The target was the ribosomal silencing factor RsfS from Verrucomicrobiota, a member of a protein family that keeps the large and small ribosomal subunits from joining.

Target sequence: MRERFGVIEMCAHAASEKKAENLVLLDLRGISSWTDFFLIGSALSEPQLKAIASSIREQLRDRLQLQPLSVSGSPASQWIVIDYGGVVAHLFLKEKREFYAIENLWRDAPRLRGPWLDR

Starting nanobody (VHH) sequence: DVQLVESGGGLVQAGGSLRLSCAASGFTGIVLAMYWGRQAPGKGREWVSGISSVGGTTAYASSVKGRFTISRDNAKNTLYLQMNNLKPEDTALYYCAKEVLGRGSSGVIRLIDYWGQGTQVTVSS

Here is the predicted structure of the unmutated complex.
């Protein structure tokens, strides 16, 4: 098995396999000192949110031997943050995402399409 | 130090009104939202109302929509909850909270919730 994905591409792929909606990739390089990339995605239910977060963590563990630096939030809080250092995944229930609108904090950041999204 | 101090609770007759206040201080990071939660005796915590930092969007639990109004005064760093048409089932300890996207001591990004100690609201029938 040959890995061609980077960390953000693997996160996006793993989230898509659990039917995460409205995936947005923000390029924060040169804009924020916190991280290089945000992945932002939505779930329709708390069980789906849990499944998306588990898929990301399991695939990065299994395929890239990568553990998160931290995992914050929970399905019950309807927002989960998974920090891989250069990539941070933000997973929300849809209504929670609309409430926080965190992508608007970085309106000037480029919205990227990952290579796997173009295949 | 991060502090959240609630006030304005008390005893009120059903149908009455109260205004809760939450004074906040000592926060770092990106404040994402402020909200009110409550805990009735023998029950788990219930989210009541929130106001987002980006855009000032408000949201309400279905049980309080139309009766409660959340607001903030950024100059005073204070969150408010106007509670009208109070019902006995609104009896609870009311907490103010701030949700922050912060970078911890190890440099990792995480969600951090800060909670006050609460103010008691008791609604008699």
């Amino acid at each position: 098995m040959r890995e061609r994905f980077g960390v953000i591409e693997m996160c996006a792929h793993a989230a898509s396999e659990k039917k995460a909606e409205n995936l947005v990739l923000l390029d924060l390089r040169g804009i924020s000192s916190w991280t290089d990339f945000f992945l932002i995605g939505s779930a329709l239910s708390e069980p789906q949110l849990k499944a998306i977060a588990s898929s990301i963590r399991e695939q990065l563990r299994d395929r890239l031997q990568l553990q998160p630096l931290s995992v914050s939030g929970s399905p019950a809080s309807q927002w989960i943050v998974i920090d891989y250092g250069g990539v941070v995944a933000h997973l929300f229930l849809k209504e929670k995402r609309e409430f926080y609108a965190i992508e608007n904090l970085w309106r000037d950041a480029p919205r990227l399409r990952g290579p796997w999204l173009d295949r | 130090d991060v502090q959240l101090v609630e006030s304005g609770g008390g005893l009120v007759q059903a149908g009455g009104s109260l205004r809760l206040s939450c004074a906040a201080s000592g926060f770092t990071g990106i404040v994402l939202a402020m909200y009110w939660g409550r805990q009735a005796p023998g029950k788990g915590r219930e989210w009541v109302s929130g106001i987002s930092s980006v855009g000032g969007t408000t949201a309400y639990a279905s049980s309080v929509k139309g009766r409660f109004t959340i607001s903030r005064d950024n100059a005073k760093n204070t969150l408010y909850l106007q509670m009208n048409n109070l019902k006995p089932e609104d009896t609870a300890l009311y907490y103010c909270a701030k949700e922050v996207l912060g970078r911890g001591s190890s440099g990792v990004i995480r969600l951090i919730d800060y909670w006050g100690q609460g103010t008691q609201v008791t609604v008699s029938s």

The site on RsfS combined strand residues (F38, L69, S70, S72, W79, V81, D83, V88, H90), helical residues (F99, Y100, I102, N104, L105) and loop residues (W34, T35, G73, A101, W106), mixing aromatic and aliphatic surfaces with polar groups. Numbering is sequential along each chain and follows no antibody scheme. All structures were modelled, and each outcome is a prediction drawn from them rather than a measurement. Every trial was built on, and compared with, the best design so far.

The first trial, L101→M + R103→W in CDR3, was predicted to impair binding. It made one hydrophobic side chain more flexible and exchanged a positive charge for a large aromatic ring. Neither the starting design nor the variant could be placed reliably on the target, so no contacts explained the result.

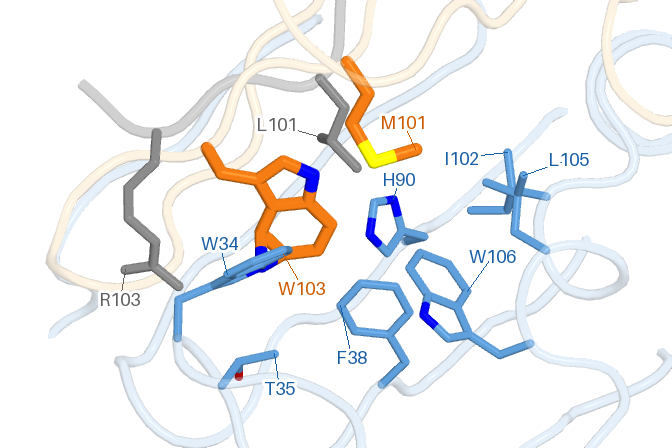
Binder L101→M + R103→W, with old side chains in gray, new ones in orange and target residues, including W34, F38 and H90, in blue. These views use one predicted model apiece and draw its polar contacts as dashes; the text counts only contacts that most of the models share.

A33→W + E99→I, in CDR1 and CDR3 respectively, also underperformed in silico. The pair added hydrophobic bulk and removed a negative charge, but the binder's position remained unresolved, as did the cause of the decline.

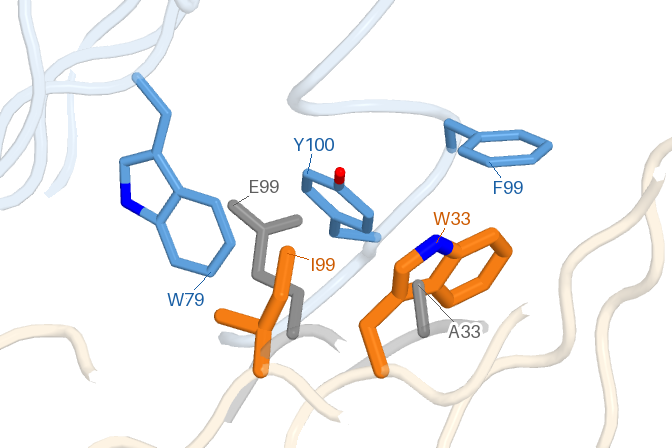
Binder A33→W + E99→I with target W79, F99 and Y100.

The CDR3 pair R103→S + R110→V was disfavored by the calculation. Replacing two arginines with small, uncharged residues produced no dependable complex to interpret, and the starting design was retained.

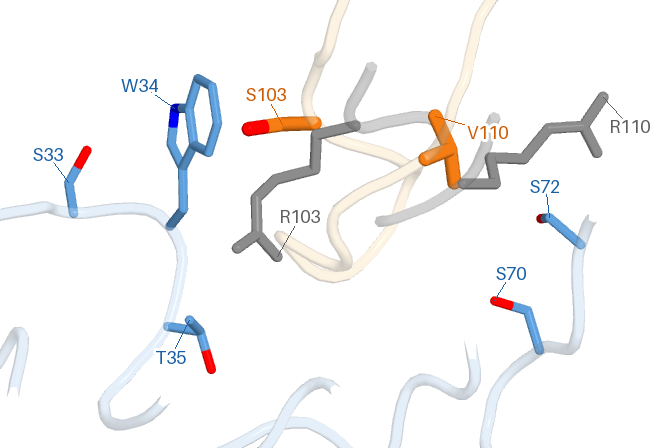
Binder R103→S + R110→V near target W34, T35, S70 and S72.

V54→G, in CDR2, was predicted to improve binding and was carried forward. The previously unplaced binder now adopted a well-defined orientation, with the backbone of G54 hydrogen-bonded to target N104. Glycine has no side chain and allows backbone angles that valine resists, so it may have let the loop settle against this helical part of the site.

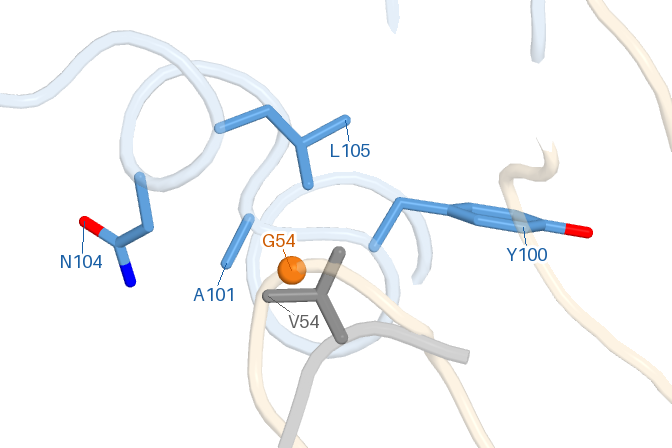
Binder V54→G beside target Y100, A101, N104 and L105.

L111→V, in CDR3, was predicted to be neutral, and leucine was kept. L111 had rested against target S72, W79 and V81, whereas the shorter valine reached only W79. A hydrophobic contact with the tryptophan was apparently sufficient in this background.

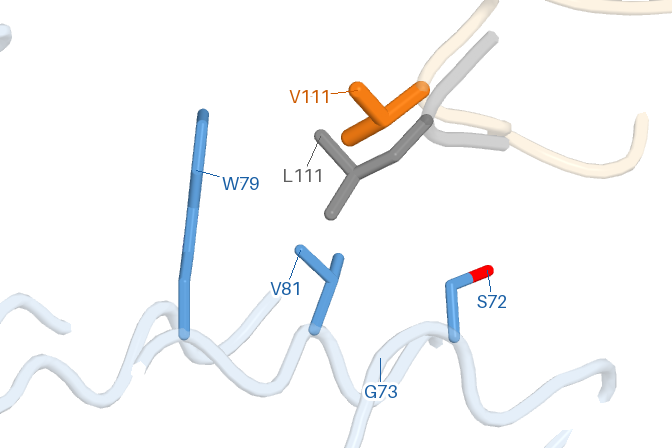
Binder L111→V with target S72, G73, W79 and V81.

With S52→T in CDR2, predicted binding was again about unchanged, and serine stayed. S52 had lain against target F99 and hydrogen-bonded to its backbone; threonine preserved the packing without the bond. Packing was also lost between binder E99 and target Y100, binder L101 and target H90, and binder L111 and target S72. The contacts did not reveal why these losses cost so little.

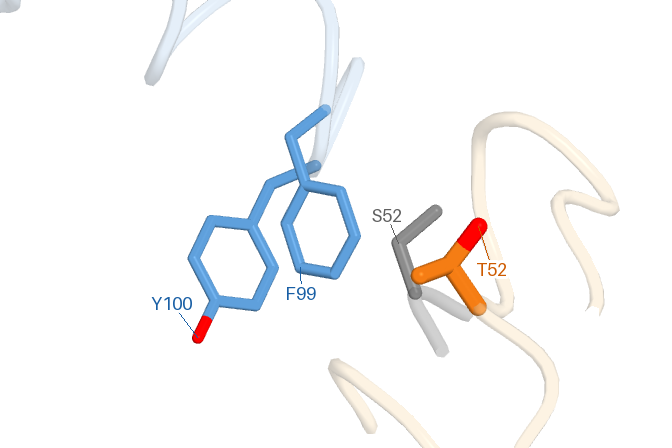
Binder S52→T next to target F99 and Y100.

S52→F + G54→W, both in CDR2, was predicted to be strongly deleterious. The small original residues had made hydrogen bonds to the target's F99 backbone and to its N104, whereas the variant had no reliable placement. Two aromatic rings plausibly crowded a loop that sat close to the target, although their effects could not be separated.

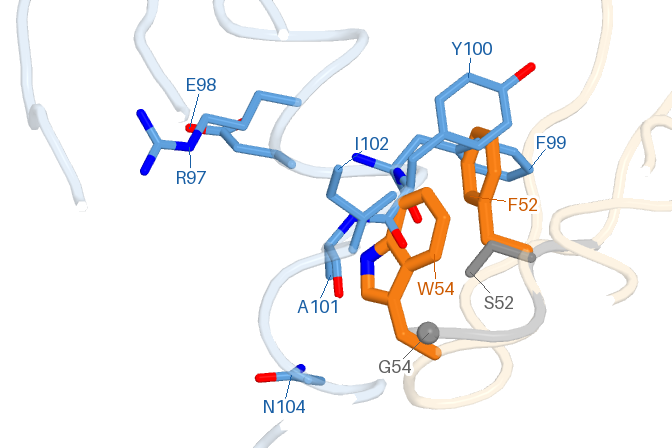
Binder S52→F + G54→W, laid onto the earlier design's pose, with target F99, Y100, A101 and N104.

Another CDR2 pair, I51→F + S52→E, underperformed by a wide margin in silico. Binder I51 had only grazed target F99, while S52 had bonded to its backbone. Afterwards the binding mode was uncertain. A glutamate side chain is longer than serine's and normally cannot donate a hydrogen bond, which may have mattered, but the phenylalanine could also have disturbed the loop.

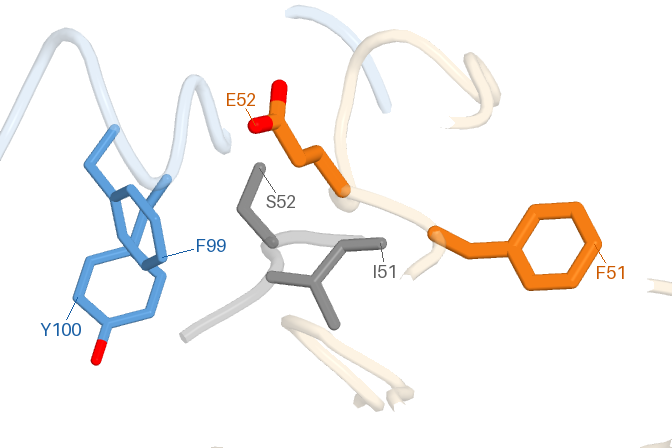
Binder I51→F + S52→E beside target F99 and Y100.

The calculation strongly disfavored A33→R + R103→F. Binder A33 had sat against target Y100, and binder R103 had lain along target W34 while hydrogen-bonding to its backbone. No trustworthy complex emerged for the variant. Arginine may have been too large for the alanine's place, and a phenylalanine ring offers none of arginine's hydrogen-bond donors.

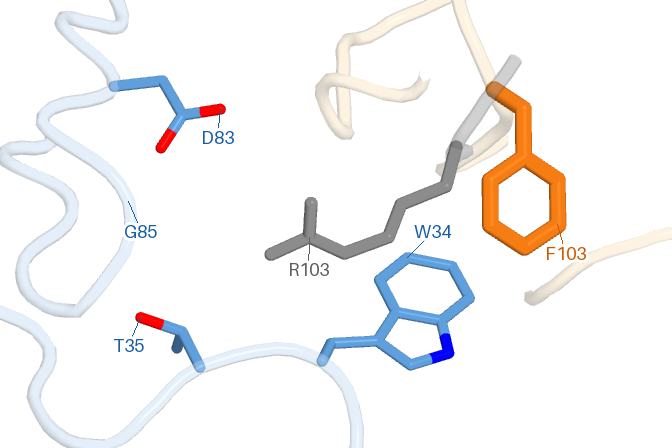
Binder R103→F, superimposed on the earlier design's pose, with target W34, T35, D83 and G85.

With V108→G + R110→E in CDR3, the modelled interface improved greatly, and both substitutions were carried forward. Binder V108 had pressed against target S70, whereas glycine merely brushed L69, S70 and D83. Conversely, binder R110 had hardly reached target S72, but glutamate settled against both S70 and S72. Elsewhere, binder L101 gained contact with target F38, binder I109 met target T35, and binder S106 hydrogen-bonded to the target's L69 backbone, although binder L111 lost its packing with S72. Added flexibility and a shorter polar side chain facing the serines may have reseated the loop; neither substitution could be credited alone.

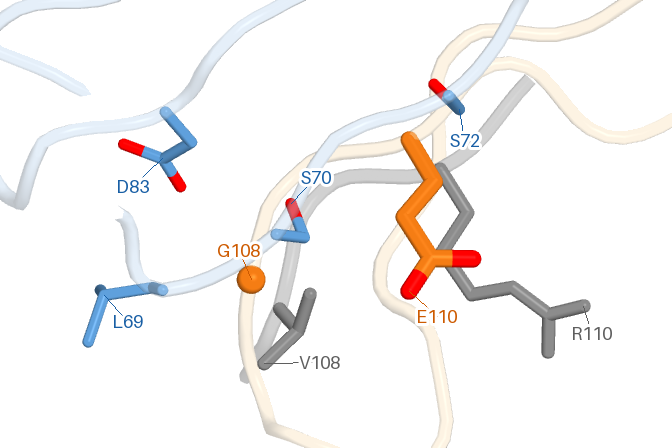
Binder V108→G + R110→E with target L69, S70, S72 and D83.

A33→G + I109→L outperformed that design in silico and became the best design so far. Like isoleucine, binder L109 nestled against target W34 and T35 and made backbone hydrogen bonds to S70 and D83, but it no longer packed against D83. Glycine gave up the alanine's contact with target Y100. Binder L101 gained target V81, while binder L32 lost Y100 and binder G54 lost its bond to target N104. Leucine's different branching may have fitted better beside the charged aspartate, though these mixed changes did not clearly account for the gain.

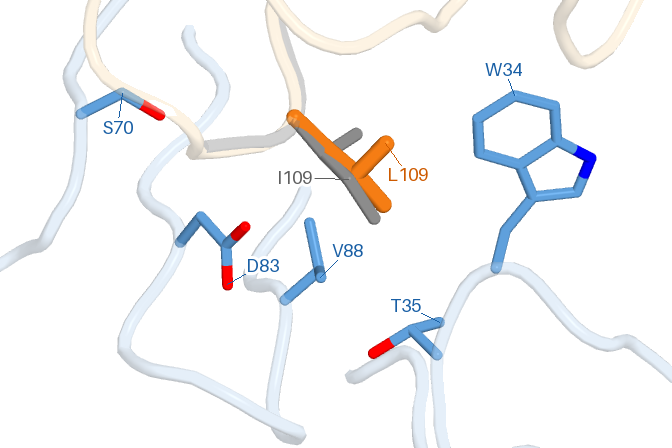
Binder I109→L among target W34, T35, S70, D83 and V88.

G29→Y + I30→W, in CDR1, was predicted to impair binding severely. Binder G29 had made glancing contact with target W34, and I30 had fitted against target W34 and W106. The variant could not be positioned with confidence, suggesting that this surface, although aromatic, lacked room for one or both added rings.

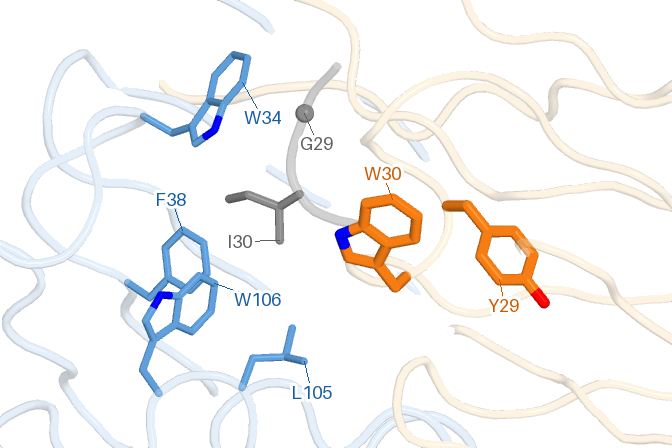
Binder G29→Y + I30→W, laid onto the earlier design's pose, with target W34, F38, L105 and W106.

After S52→M + G108→E, the modelled interface deteriorated sharply. Binder S52 had been tucked against target F99 and Y100, bonding to the F99 backbone, and G108 had skimmed target L69, S70 and D83. No defined arrangement replaced these contacts. Methionine lacks serine's hydroxyl and needs more space, while glutamate might have been repelled by D83.

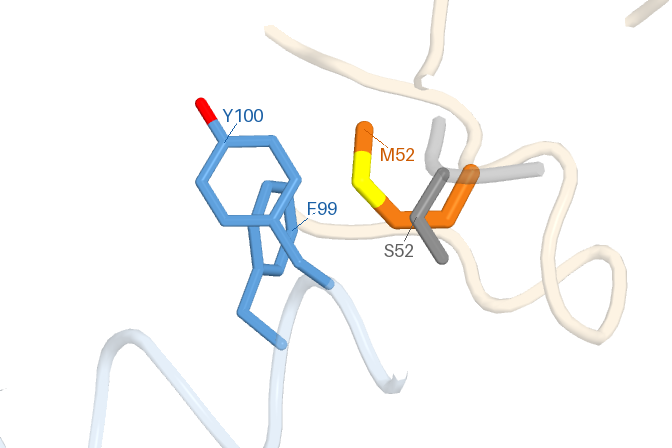
Binder S52→M beside target F99 and Y100.

The CDR3 pair E99→D + S106→L was predicted to be highly deleterious. Binder E99 had both touched and hydrogen-bonded to target Y100, while S106 had by then only a light contact with target L69 and S70. The variant's orientation was unresolved. Aspartate keeps the charge but may have been too short to reach the tyrosine, and leucine may have suited the loop less well than a small polar residue.

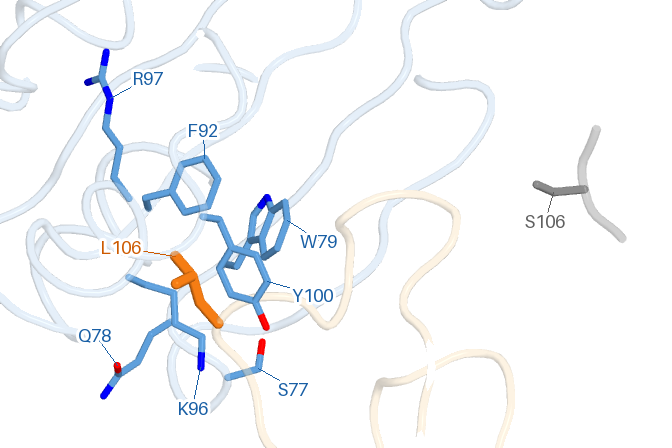
Binder S106→L, superimposed on the earlier design's pose, with target residues including W79, F92, R97 and Y100.

G29→R + S52→I was heavily disfavored by the calculation. Glycine's slight contact with target W34 and serine's interactions with target F99 and Y100 gave way to an indeterminate complex. Isoleucine placed nonpolar bulk where a hydroxyl had met the target backbone, and arginine may have restricted CDR1; either could have contributed.

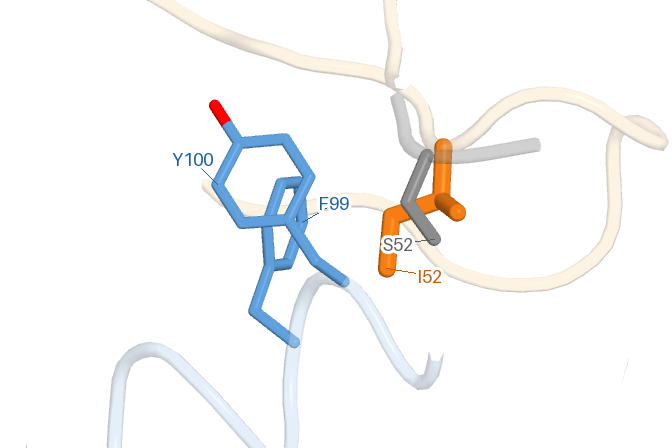
Binder S52→I, laid onto the earlier design's pose, with target F99 and Y100.

S52→N + L109→I greatly underperformed in silico. Yet asparagine retained serine's bond to the target F99 backbone and its packing with F99 and Y100, and isoleucine kept leucine's interactions while again pressing against target D83. Binder T57 gained contact with target F99, and binder L101 lost target V81. The D83 and V81 changes reversed those seen when leucine was introduced, consistent with a preference for L109, but asparagine could have shared the blame, and such modest differences did not explain so large a decline.

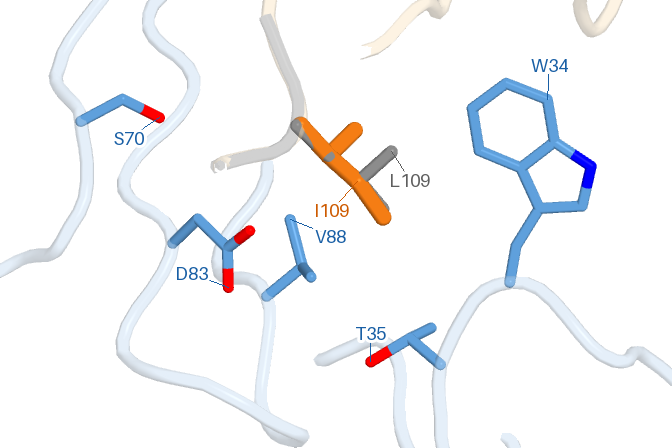
Binder L109→I among target W34, T35, S70, D83 and V88.

G29→H + S52→T was predicted to impair binding. Histidine, like glycine, only grazed target W34, and threonine this time preserved serine's hydrogen bond and packing at target F99 and Y100. Binder G54 even recovered its bond to target N104, so the contacts offered no explanation. The earlier neutrality of S52→T pointed tentatively to the loss of glycine, although the background had since changed.

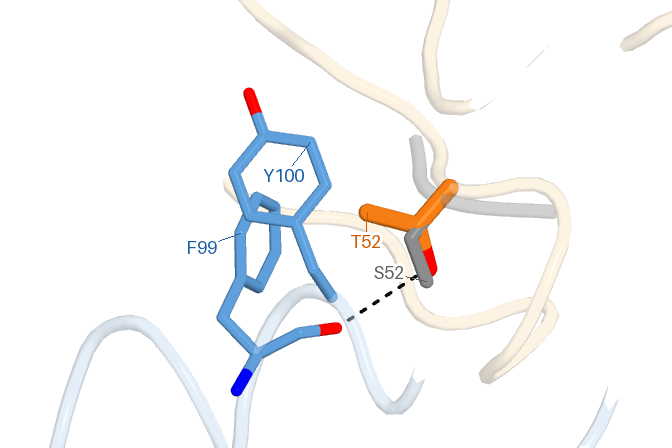
Binder S52→T with target F99 and Y100.

With G54→Y + L111→W, the modelled interface deteriorated severely. Binder G54 had lightly touched target Y100, A101, N104 and L105, while L111 had leaned on target W79 and V81 and bonded through its backbone to S72. The variant had no dependable binding mode, perhaps because one or both large rings prevented the loops from approaching as closely.

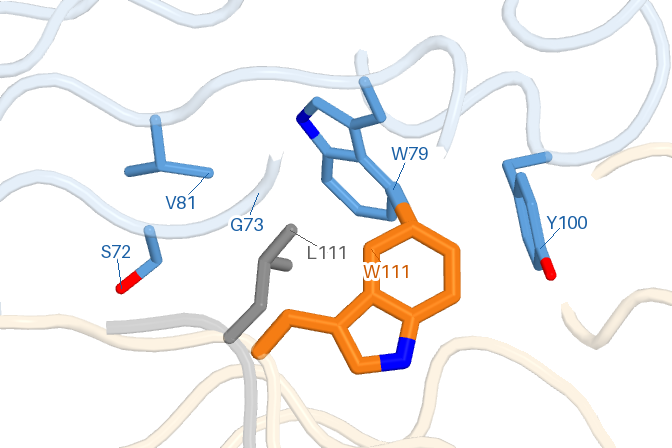
Binder L111→W near target S72, W79, V81 and Y100.

The best design overall came from the eleventh trial and carried A33→G + V54→G + V108→G + I109→L + R110→E. It was predicted to bind far better than the starting nanobody, with a confidently modelled interface.

Final sequence: DVQLVESGGGLVQAGGSLRLSCAASGFTGIVLGMYWGRQAPGKGREWVSGISSGGGTTAYASSVKGRFTISRDNAKNTLYLQMNNLKPEDTALYYCAKEVLGRGSSGGLELIDYWGQGTQVTVSS

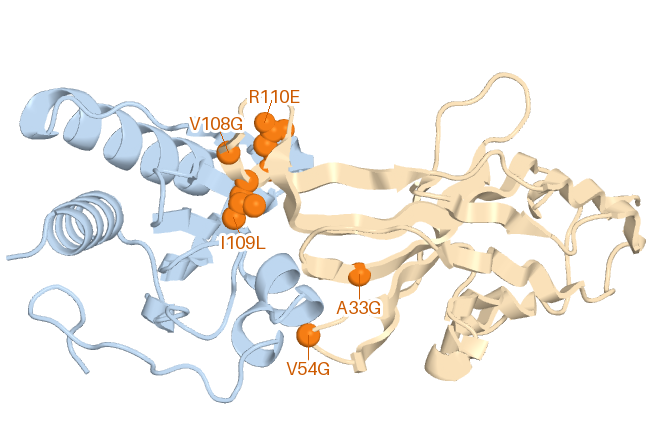
The whole final complex, with the target in pale blue, the binder in pale orange and side chains that differ from the start as orange spheres.

Taken together, the predictions favored a binder that met the hydrophobic surfaces of RsfS with medium-sized aliphatic side chains. Binder I30 lay against target W34 and W106, L32 against target W79, L101 against target F38, V81 and H90, L109 against target W34 and T35, and L111 against target W79 and V81, with valine tolerated at that last position. Hydrogen bonds accompanied this packing: binder S52 engaged the target F99 backbone, binder E99 engaged target Y100, and binder R103 engaged the target W34 backbone. The main chain of binder L109 and L111 tied CDR3 to target S70, D83 and S72, and E110 supplied a polar side chain against those serines.

The predictions also favored small residues where the binder came close to the target: glycine at 54, the only improvement isolated by a single substitution, and serine or possibly threonine at 52, with A59 also resting against target F99. Binder G108 with E110, and G33 with L109, were favored as pairs. The calculations argued against large aromatic residues at binder positions 30, 54 and 111, anything larger than threonine at 52, and replacement of G29, E99 or R103, although each of these cautions rested on paired substitutions. Despite its many aromatic residues, this site was predicted to prefer compact loops, aliphatic packing and well-placed hydrogen bonds to added bulk.